Substitutions in a minibinder against ribosomal RNA large subunit methyltransferase H

The starting design is a 74-residue helical minibinder that sits across helices and loops of its target, bacterial ribosomal RNA large subunit methyltransferase H. All structures and binding outcomes here are computed estimates, and none has been measured.

Target sequence: MRLQILAVGRLKDGPERDLTDDYIRRASAMARGLGFKGPEEAEIASGGGMDAEGARLLARIPEGARIIRLDEGGENLTSEAFASRLSRWRDDGERDTCFLIGGAEGYAPDVRAAAPQTLAFGVQTWPHRLVRAMLAEQLYRAMTILAGTPYHKA

Starting binder sequence: QIKAFLLLSNGDDDEGAEAWYEAFINGDEDYEELEEFLSILAQHNPFLARDIMEWLRRKRAEKFSEEDEEEEEQ

Predicted starting complex, target first:
Amino acid sequence: MRLQILAVGRLKDGPERDLTDDYIRRASAMARGLGFKGPEEAEIASGGGMDAEGARLLARIPEGARIIRLDEGGENLTSEAFASRLSRWRDDGERDTCFLIGGAEGYAPDVRAAAPQTLAFGVQTWPHRLVRAMLAEQLYRAMTILAGTPYHKA
Amino acid sequence: QIKAFLLLSNGDDDEGAEAWYEAFINGDEDYEELEEFLSILAQHNPFLARDIMEWLRRKRAEKFSEEDEEEEEQ
């Protein structure tokens, strides 16, 4: 199953950019042995308003993909539950799972309609730049859980 | 603790975090907000909080090494 991160806007140089790249690289290396491809990151051009950003997001989503929006009001999962869902979707024969990170103004109505599933990292409002790093870290952590390696010791 | 984190993430959260990182890297003594932020983050994701702090410490160490070299050459 292919894993994608579709994020509106450029992640600026800094710890979040470098750590996102590192987590993606480490997750990708493990994913091949676990029946996954990626995760791969695509940055979607920001600007033109919420509707234009939403159209650009939707254009990048593979047909029939499972689509999950990162949203502070979204579903909270333990790392074990998140890993378990990824493995279940893979085993059900799903081809693509896309994680969306919206722009500063959130998601257009068309994006919300196409992607009703939501994910959050606890109940906190996180700085927007952290969300990408947190998602990439959680995807790497999910790979370590599925592989049985000691990074995630619960 | 949660209250302190919400204060740090309100308003200019992206610009605020950049300012906190730059202040720490430059050796400014007033980085209490950064420490509170990383403490709150560590309660949720200790590995990410550690990795951010390690990144910041490395950048500061690089800056201090350059300053030490310049002082010794004088």
């Amino acid at each position: 199953m292919r894993l994608q991160i579709l994020a509106v806007g450029r992640l600026k140089d800094g710890p979040e950019r470098d750590l996102t790249d590192d987590y993606i690289r480490r997750a990708s290396a493990m994913a091949r042995g676990l029946g996954f491809k990626g995760p791969e990151e695509a940055e979607i051009a920001s600007g033109g308003g919420m509707d234009a950003e939403g159209a650009r997001l939707l254009a990048r989503i593979p047909e029939g993909a499972r689509i999950i929006r990162l949203d502070e009001g979204g579903e909270n999962l333990t790392s074990e539950a998140f890993a378990s869902r990824l493995s279940r979707w893979r085993d059900d024969g799903e081809r693509d799972t896309c994680f969306l990170i919206g722009g500063a103004e959130g998601y257009a109505p068309d994006v919300r309609a196409a992607a009703p599933q939501t994910l959050a990292f606890g109940v906190q409002t996180w700085p927007h730049r952290l969300v990408r790093a947190m998602l990439a870290e959680q995807l790497y952590r999910a790979m370590t859980i599925l592989a049985g390696t000691p990074y995630h010791k619960a | 603790q949660i209250k302190a984190f919400l204060l740090l993430s309100n308003g200019d959260d992206d610009e605020g975090a950049e300012a906190w990182y730059e202040a720490f890297i430059n050796g400014d003594e007033d980085y209490e907000e950064l420490e509170e932020f990383l403490s709150i983050l560590a309660q949720h994701n200790p590995f990410l909080a550690r990795d951010i702090m390690e990144w910041l410490r490395r950048k500061r160490a690089e800056k201090f090494s350059e300053e030490d070299e310049e002082e010794e050459e004088q």

On binder helix 2, D14 and E18 meet target R129, and Y21 lies against target P15 and E16. Helix 3 covers target W126 and L130, and N45 in the following loop reaches target E137. Helix 4 runs from target Y151 past Y23 and L19 to P15. Each step alters the current lead, the best design so far, and every substitution refers to a binder position.

Step 1 introduces E15D, A17H, E18R and I52N. Binder E15 has no stable contact, A17 grazes target R129, E18 forms salt bridges with target K12 and R129, and I52 rests on target P15. The set is predicted to make binding much weaker. No reliable pose emerges, but an arginine facing two basic residues and a polar amide facing proline are both plausible liabilities.

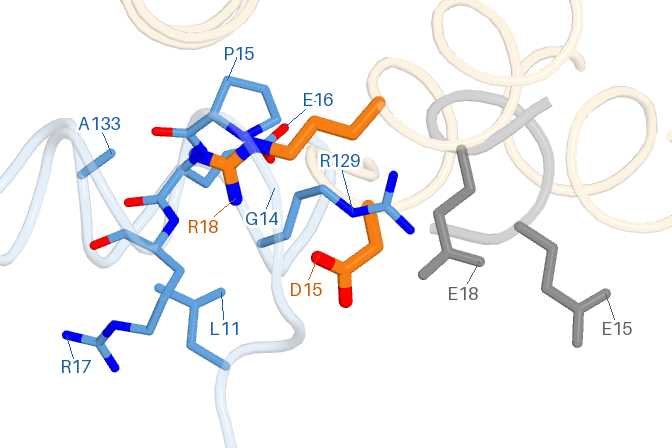
E18R and E15D are overlaid on the earlier pose near target E16 and R129, with old side chains gray, new ones orange and target residues blue. Each close-up shows one of several predicted models, with close polar atoms joined by dashes; the text counts only contacts that most of the models share.

Step 2 combines F5H, E18L, F47R and D51P. Binder F5 touches target T125, E18 pairs with target K12 and R129, F47 lies on target Y151, and D51 contacts target L19 and Y23. The variant is predicted to bind about as well as the current lead, which is retained. Leucine still touches both basic residues, while the new arginine hydrogen-bonds to the backbone of target Y151 but approaches the like-charged R141. Gains and losses may cancel.

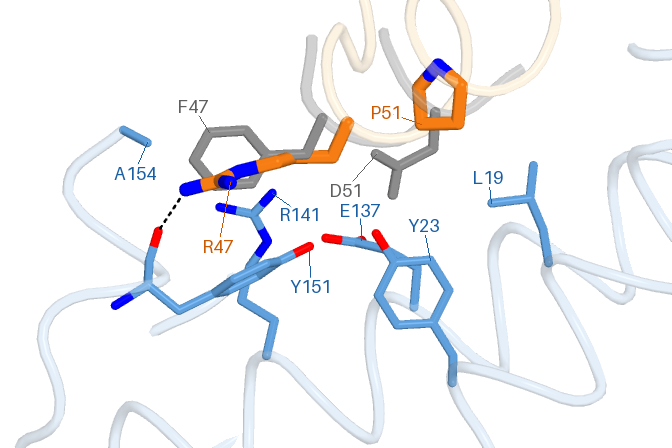
F47R and D51P are shown with target L19, Y23, R141 and Y151.

Step 3 tests D13Q, E18K and W55F. Binder D13 brushes target P127 and H128, E18 holds its salt bridges, and W55 covers target G14 and P15 while hydrogen-bonding to target D18. These substitutions are expected to weaken binding greatly. Phenylalanine keeps the packing but cannot donate the hydrogen bond, and lysine scarcely reaches target R129. The lost bond and charge repulsion could both contribute.

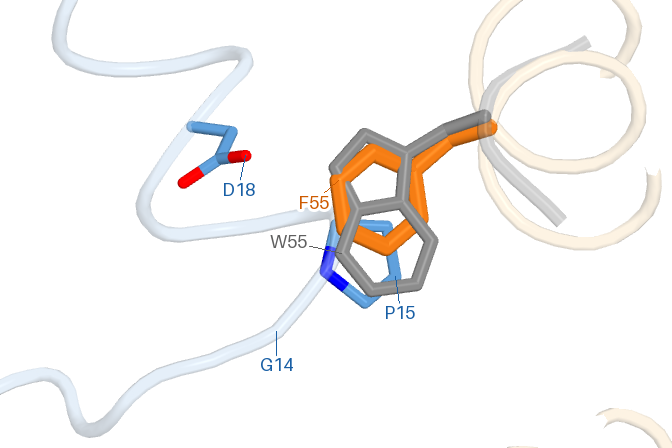
W55F is shown with target G14, P15 and D18.

Step 4 makes H44Y, F47D and W55M, whose original residues lie on target W126, Y151 and the G14, P15 and D18 patch, respectively. In the model, this form performs worse than the current lead. Tyrosine reaches further, to target F121, G122 and M134, and aspartate pairs with target R141 but sits near the acidic E137. The pose shifts and the tryptophan's hydrogen bond disappears, which may outweigh the added contacts.

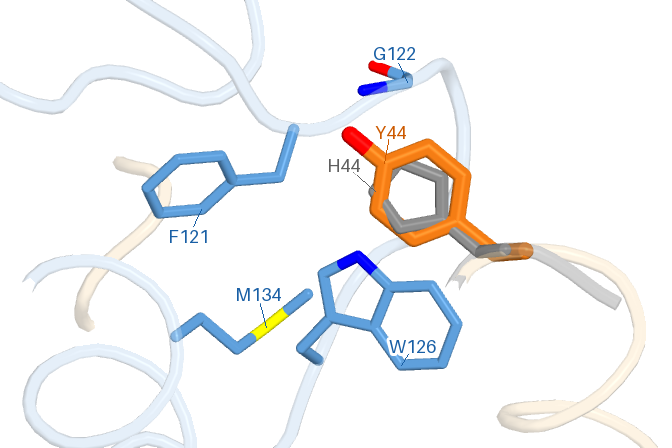
H44Y appears among target F121, G122, W126 and M134.

Step 5 brings in E15D, Y21L and F47Y. Binder E15 has no lasting partner, Y21 rests on target P15 and hydrogen-bonds to target E16, and F47 touches target Y151. The variant is predicted to be a far weaker binder than the current lead. The new tyrosine stays on target Y151, but leucine loses contact, the pose moves, and binder E18 loses its salt bridge to target R129. The ring at position 21 may help seat helix 2.

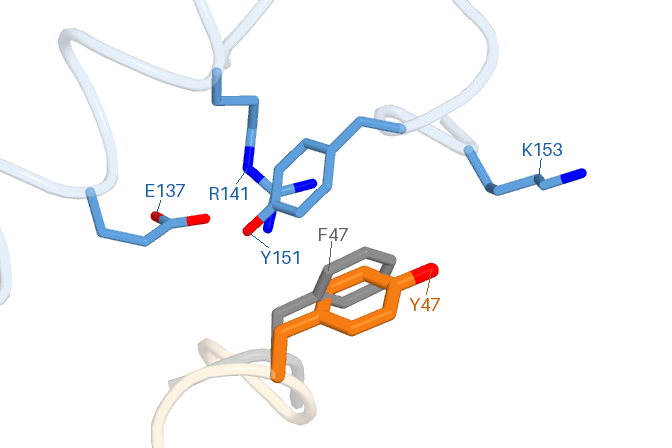
F47Y is drawn beside target E137, R141 and Y151.

For step 6, consider L6T, N45G and I52V. Binder L6 makes no steady contact, N45 hydrogen-bonds to target E137, and I52 meets target P15. Relative to the current lead, computed affinity is sharply lowered. The variant cannot be placed with confidence. Glycine may loosen the loop as well as removing its hydrogen-bonding side chain, and valine offers less packing surface.

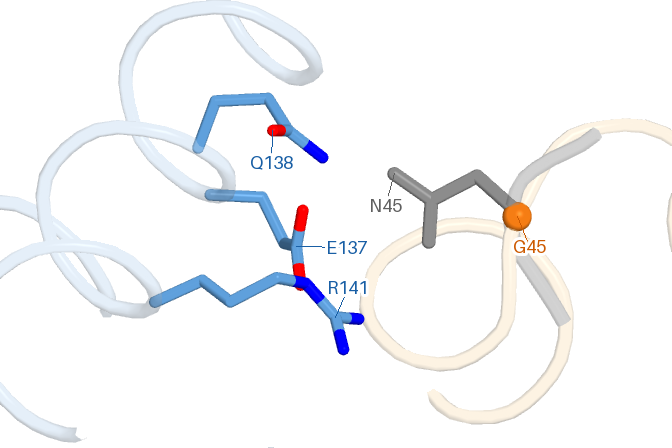
N45G is overlaid on the earlier pose near target E137, Q138 and R141.

Step 7 introduces F5R, S9A and I52L. On binder helix 1, F5 touches target T125 and S9 grazes target P127; on helix 4, I52 rests on target P15. The set is predicted to make binding stronger, and all three are carried forward. Neither new helix 1 residue holds a contact, whereas leucine spans target P15 and L19, and binder D14 now packs against target H128. A better hydrophobic fit is plausible, although leucine is not tested alone.

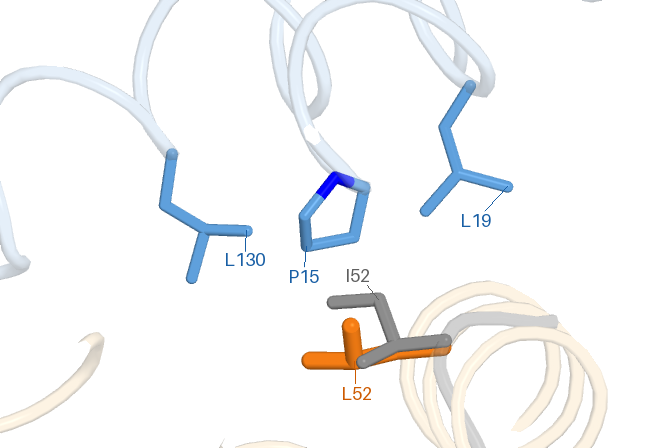
I52L is shown with target P15, L19 and L130.

Step 8 combines E18S, H44A and N45V. In the new lead, E18 pairs with target K12 and R129, H44 lies on target F121 and W126, and N45 bonds to target E137. The variant is predicted to bind less avidly than the current lead. Serine only skims target R129, alanine keeps target W126, and valine meets target M134. The pose shifts and binder D14 loses its hydrogen bonds to the target backbone, suggesting a cost from lost polar anchoring.

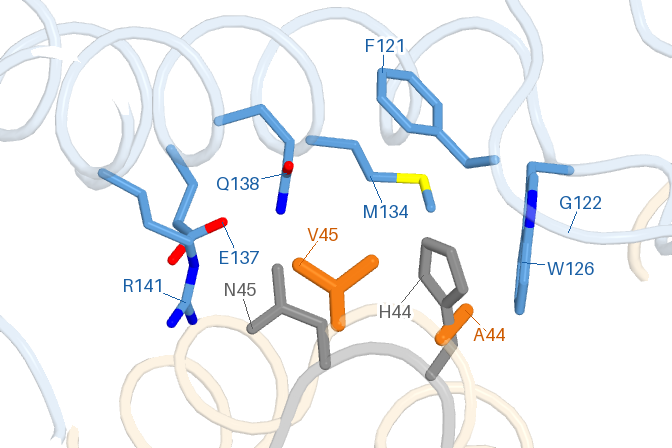
H44A and N45V appear with target F121, W126, M134 and E137.

Step 9 tests D13Q, F37I and H44T. Binder D13 and F37 both touch target P127, and H44 contacts target F121 and W126. The substitutions are expected to leave binding about as it is, and are not kept. Threonine preserves both aromatic contacts, while glutamine and isoleucine touch little or nothing. New contacts from binder L8, G11 and D12 may offset the hydrogen bonds that binder D14 loses.

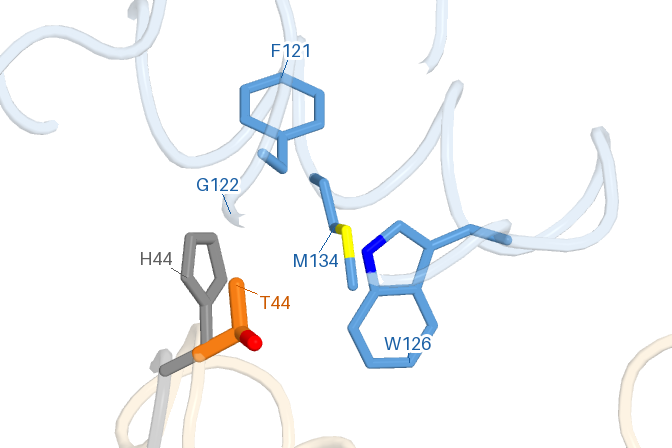
H44T is drawn with target F121, W126 and M134.

Step 10 makes E18Q, Y21L and L52F. Binder E18 bridges target K12 and R129, Y21 touches target P15, and L52 spans target P15 and L19. In the model, this form performs worse than the current lead. Leucine at 21 keeps its neighbor, and phenylalanine adds target E16 and L130, but glutamine forms no salt bridges and binder D14 lets go of target H128. Extra bulk apparently fails to compensate for a looser helix 2.

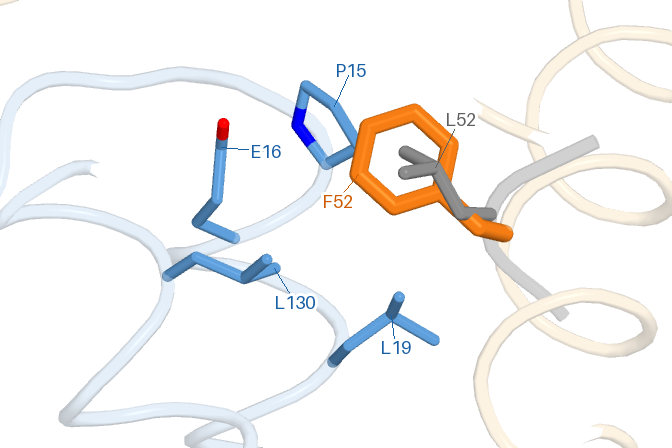
L52F is shown among target P15, E16, L19 and L130.

Step 11 brings in D13L, I40L and W55R. Binder D13 lies on target P127, I40 on target Q124 and W126, and W55 on target G14 and P15, with a hydrogen bond to target D18. The variant is computed to be a much weaker binder than the current lead. It has no dependable pose. Although arginine could pair with an aspartate, it may be a poor replacement for the broad indole ring.

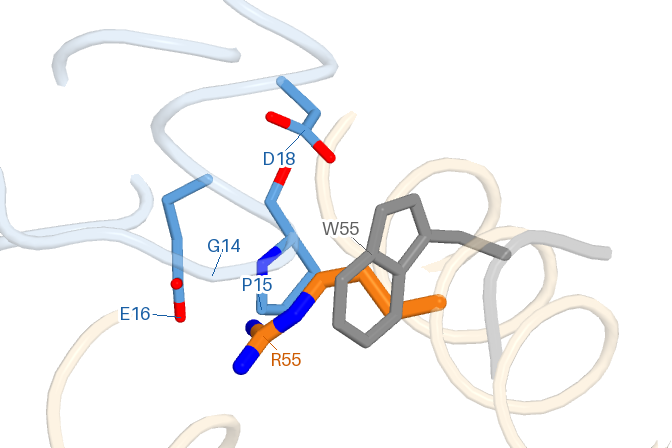
W55R is overlaid on the earlier pose beside target G14, P15 and D18.

For step 12, consider D13L, L41S and H44M. Binder D13 touches target P127, L41 sits against target W126 and L130, and H44 meets target F121 and W126. Predicted affinity falls far below that of the current lead. The binding arrangement is uncertain, but a small polar serine would probably leave this hydrophobic patch poorly covered.

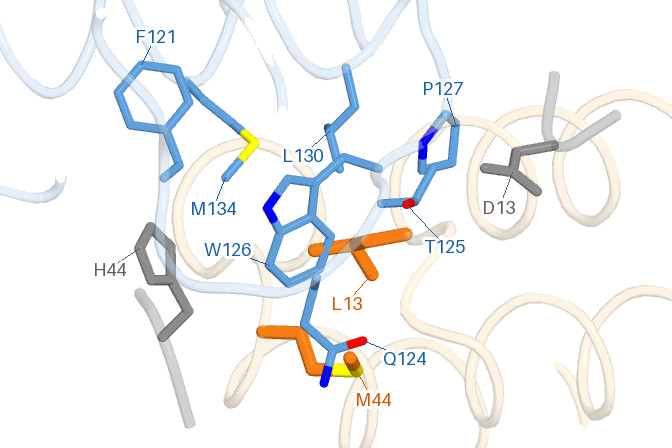
H44M and D13L are overlaid on the earlier pose near target F121, W126 and P127.

Step 13 introduces D14A, H44V, D51W and W55Q. Binder D14 hydrogen-bonds to the backbone of target H128 and R129 and forms a salt bridge with the latter. Binder H44 touches target F121 and W126, while binder D51 and W55 bond to target Y23 and D18, respectively. The set is predicted to make binding much weaker. In a shifted pose, valine adds target M134 and the new tryptophan covers target P15, E16 and L19. All those polar bonds are gone, which probably outweighs the packing.

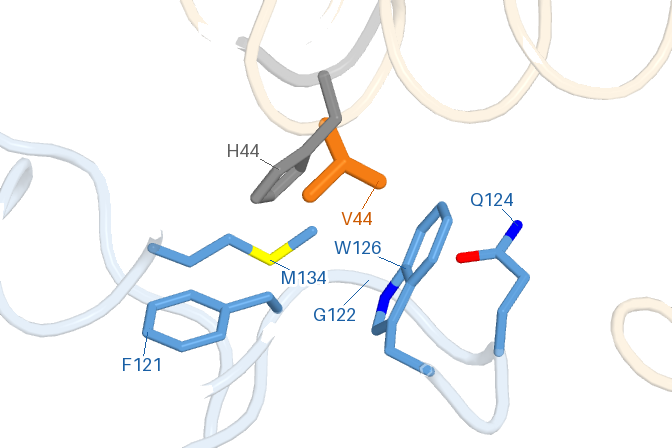
H44V appears with target F121, W126 and M134.

Step 14 combines D13F, D14V, E18Q and D51S. The four original acids contact, in order, target P127, the H128 and R129 pair, the K12 and R129 pair, and Y23. The variant is expected to bind far less avidly than the current lead. No trustworthy pose is found. Valine's side chain cannot accept hydrogen bonds, and removing so much negative charge may also weaken attraction to the basic patch.

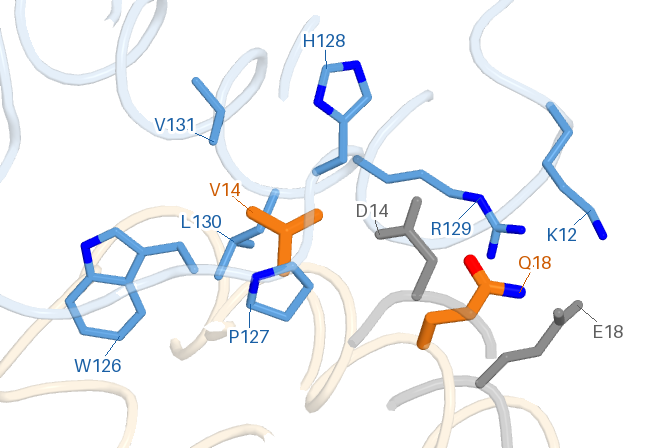
D14V and E18Q are overlaid on the earlier pose near target K12, H128 and R129.

Step 15 tests I40M, F47N and L52V. Binder I40 rests on target Q124 and W126, F47 on target R141, Y151 and A154, and L52 on target P15 and L19. The substitutions are expected to weaken binding. Methionine only brushes target W126, asparagine keeps and hydrogen-bonds to target Y151, and the smaller valine retains both partners. Thinner hydrophobic packing is a possible cause.

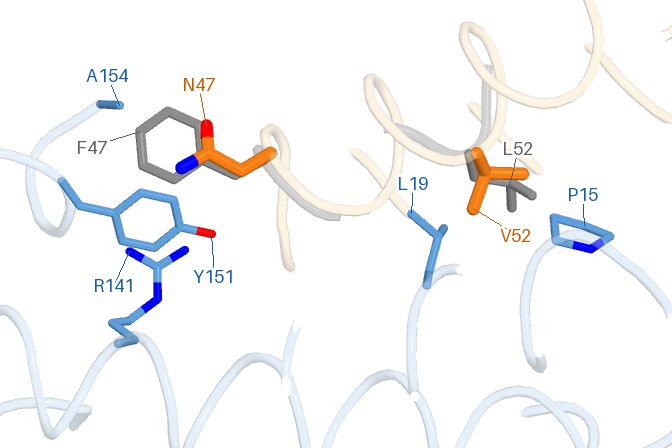
F47N and L52V are shown with target P15, L19, R141 and Y151.

Step 16 makes D14Y, L41M, N45K and L52S. Binder D14 bonds to target H128 and R129, and N45 to target E137; L41 covers target W126 and L130, and L52 covers target P15 and L19. In the model, this form performs far worse than the current lead. With no reliable pose, and polar and hydrophobic contacts altered together, the loss cannot be assigned to one change.

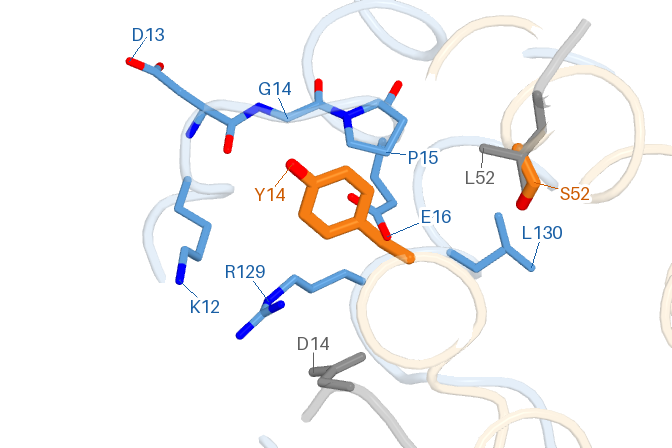
D14Y and L52S are overlaid on the earlier pose near target P15, R129 and L130.

Step 17 brings in D13S, E15L and L41F. Binder D13 touches target P127, E15 forms a salt bridge with target R129 in this lead, and L41 meets target W126 and L130. The variant is predicted to be a much weaker binder than the current lead. Serine keeps its contact, leucine has none, and phenylalanine adds target M134 while binder I40 loses target W126. Crowding or the lost salt bridge may matter, but the contacts do not readily explain so large a drop.

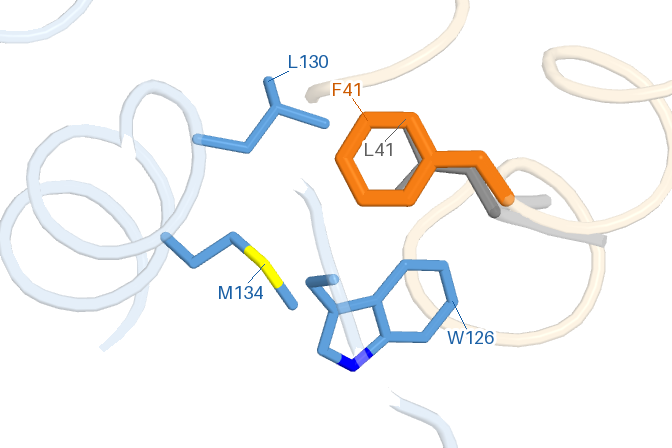
L41F is drawn with target W126, L130 and M134.

For step 18, consider D13G, D14N, H44A and F47G. Binder D13 touches target P127, D14 bonds to target H128 and R129, H44 lies on target F121 and W126, and F47 meets target R141, Y151 and A154. Relative to the current lead, predicted affinity is raised, and all four are kept. Asparagine preserves the hydrogen bonds to the target backbone without the salt bridge, alanine retains target W126, and the glycines make only glancing contact. Smaller side chains may allow closer seating, since binder L41, N45 and L48 gain packing against target M134, E137 and A133, respectively.

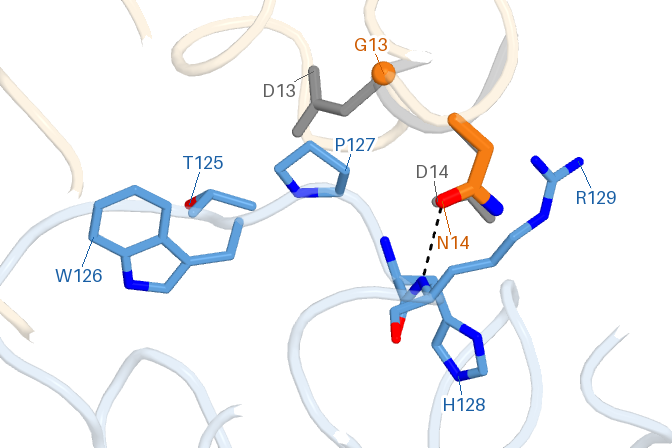
D14N and D13G appear beside target P127, H128 and R129.

The best design overall is the step 18 variant, carrying F5R, S9A, D13G, D14N, H44A, F47G and I52L. Its interface is modelled with confidence, and it is predicted to bind far better than the start.

Final binder sequence: QIKARLLLANGDGNEGAEAWYEAFINGDEDYEELEEFLSILAQANPGLARDLMEWLRRKRAEKFSEEDEEEEEQ

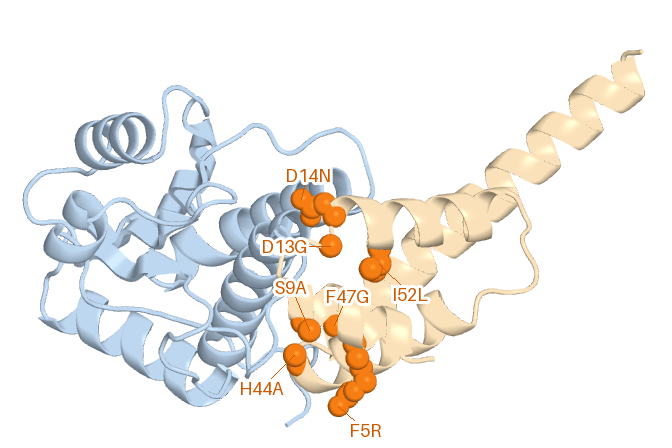
The whole final complex shows the target in pale blue and the binder in pale orange, with side chains that differ from the start as orange spheres.

The predictions favor a hydrophobic center ringed by polar anchors, though individual roles are inferred from grouped substitutions. Binder L8, F37, I40, L41 and L48 cover the target surface around W126, L130 and M134. Leucine is favored at binder position 52, against target P15 and L19, flanked by the aromatic binder residues Y21 and W55, the latter hydrogen-bonding to target D18. Position 14 suits a short hydrogen-bond acceptor, asparagine or aspartate, facing the backbone of target H128 and R129, and binder N45 supplies a donor for target E137. Binder E18 pairs with target K12 and R129, and binder D51 bonds to target Y23, although one variant replaces both without net loss. Positions 44 and 47 can be small.

The predictions disfavor sets that put positive charge at binder position 18, polar residues at 41 or 52, or hydrophobic residues at 14, as well as those that replace binder Y21, N45 or W55. Bulkier side chains often touch more of this target, but the favored designs keep the hydrogen-bond anchors in place.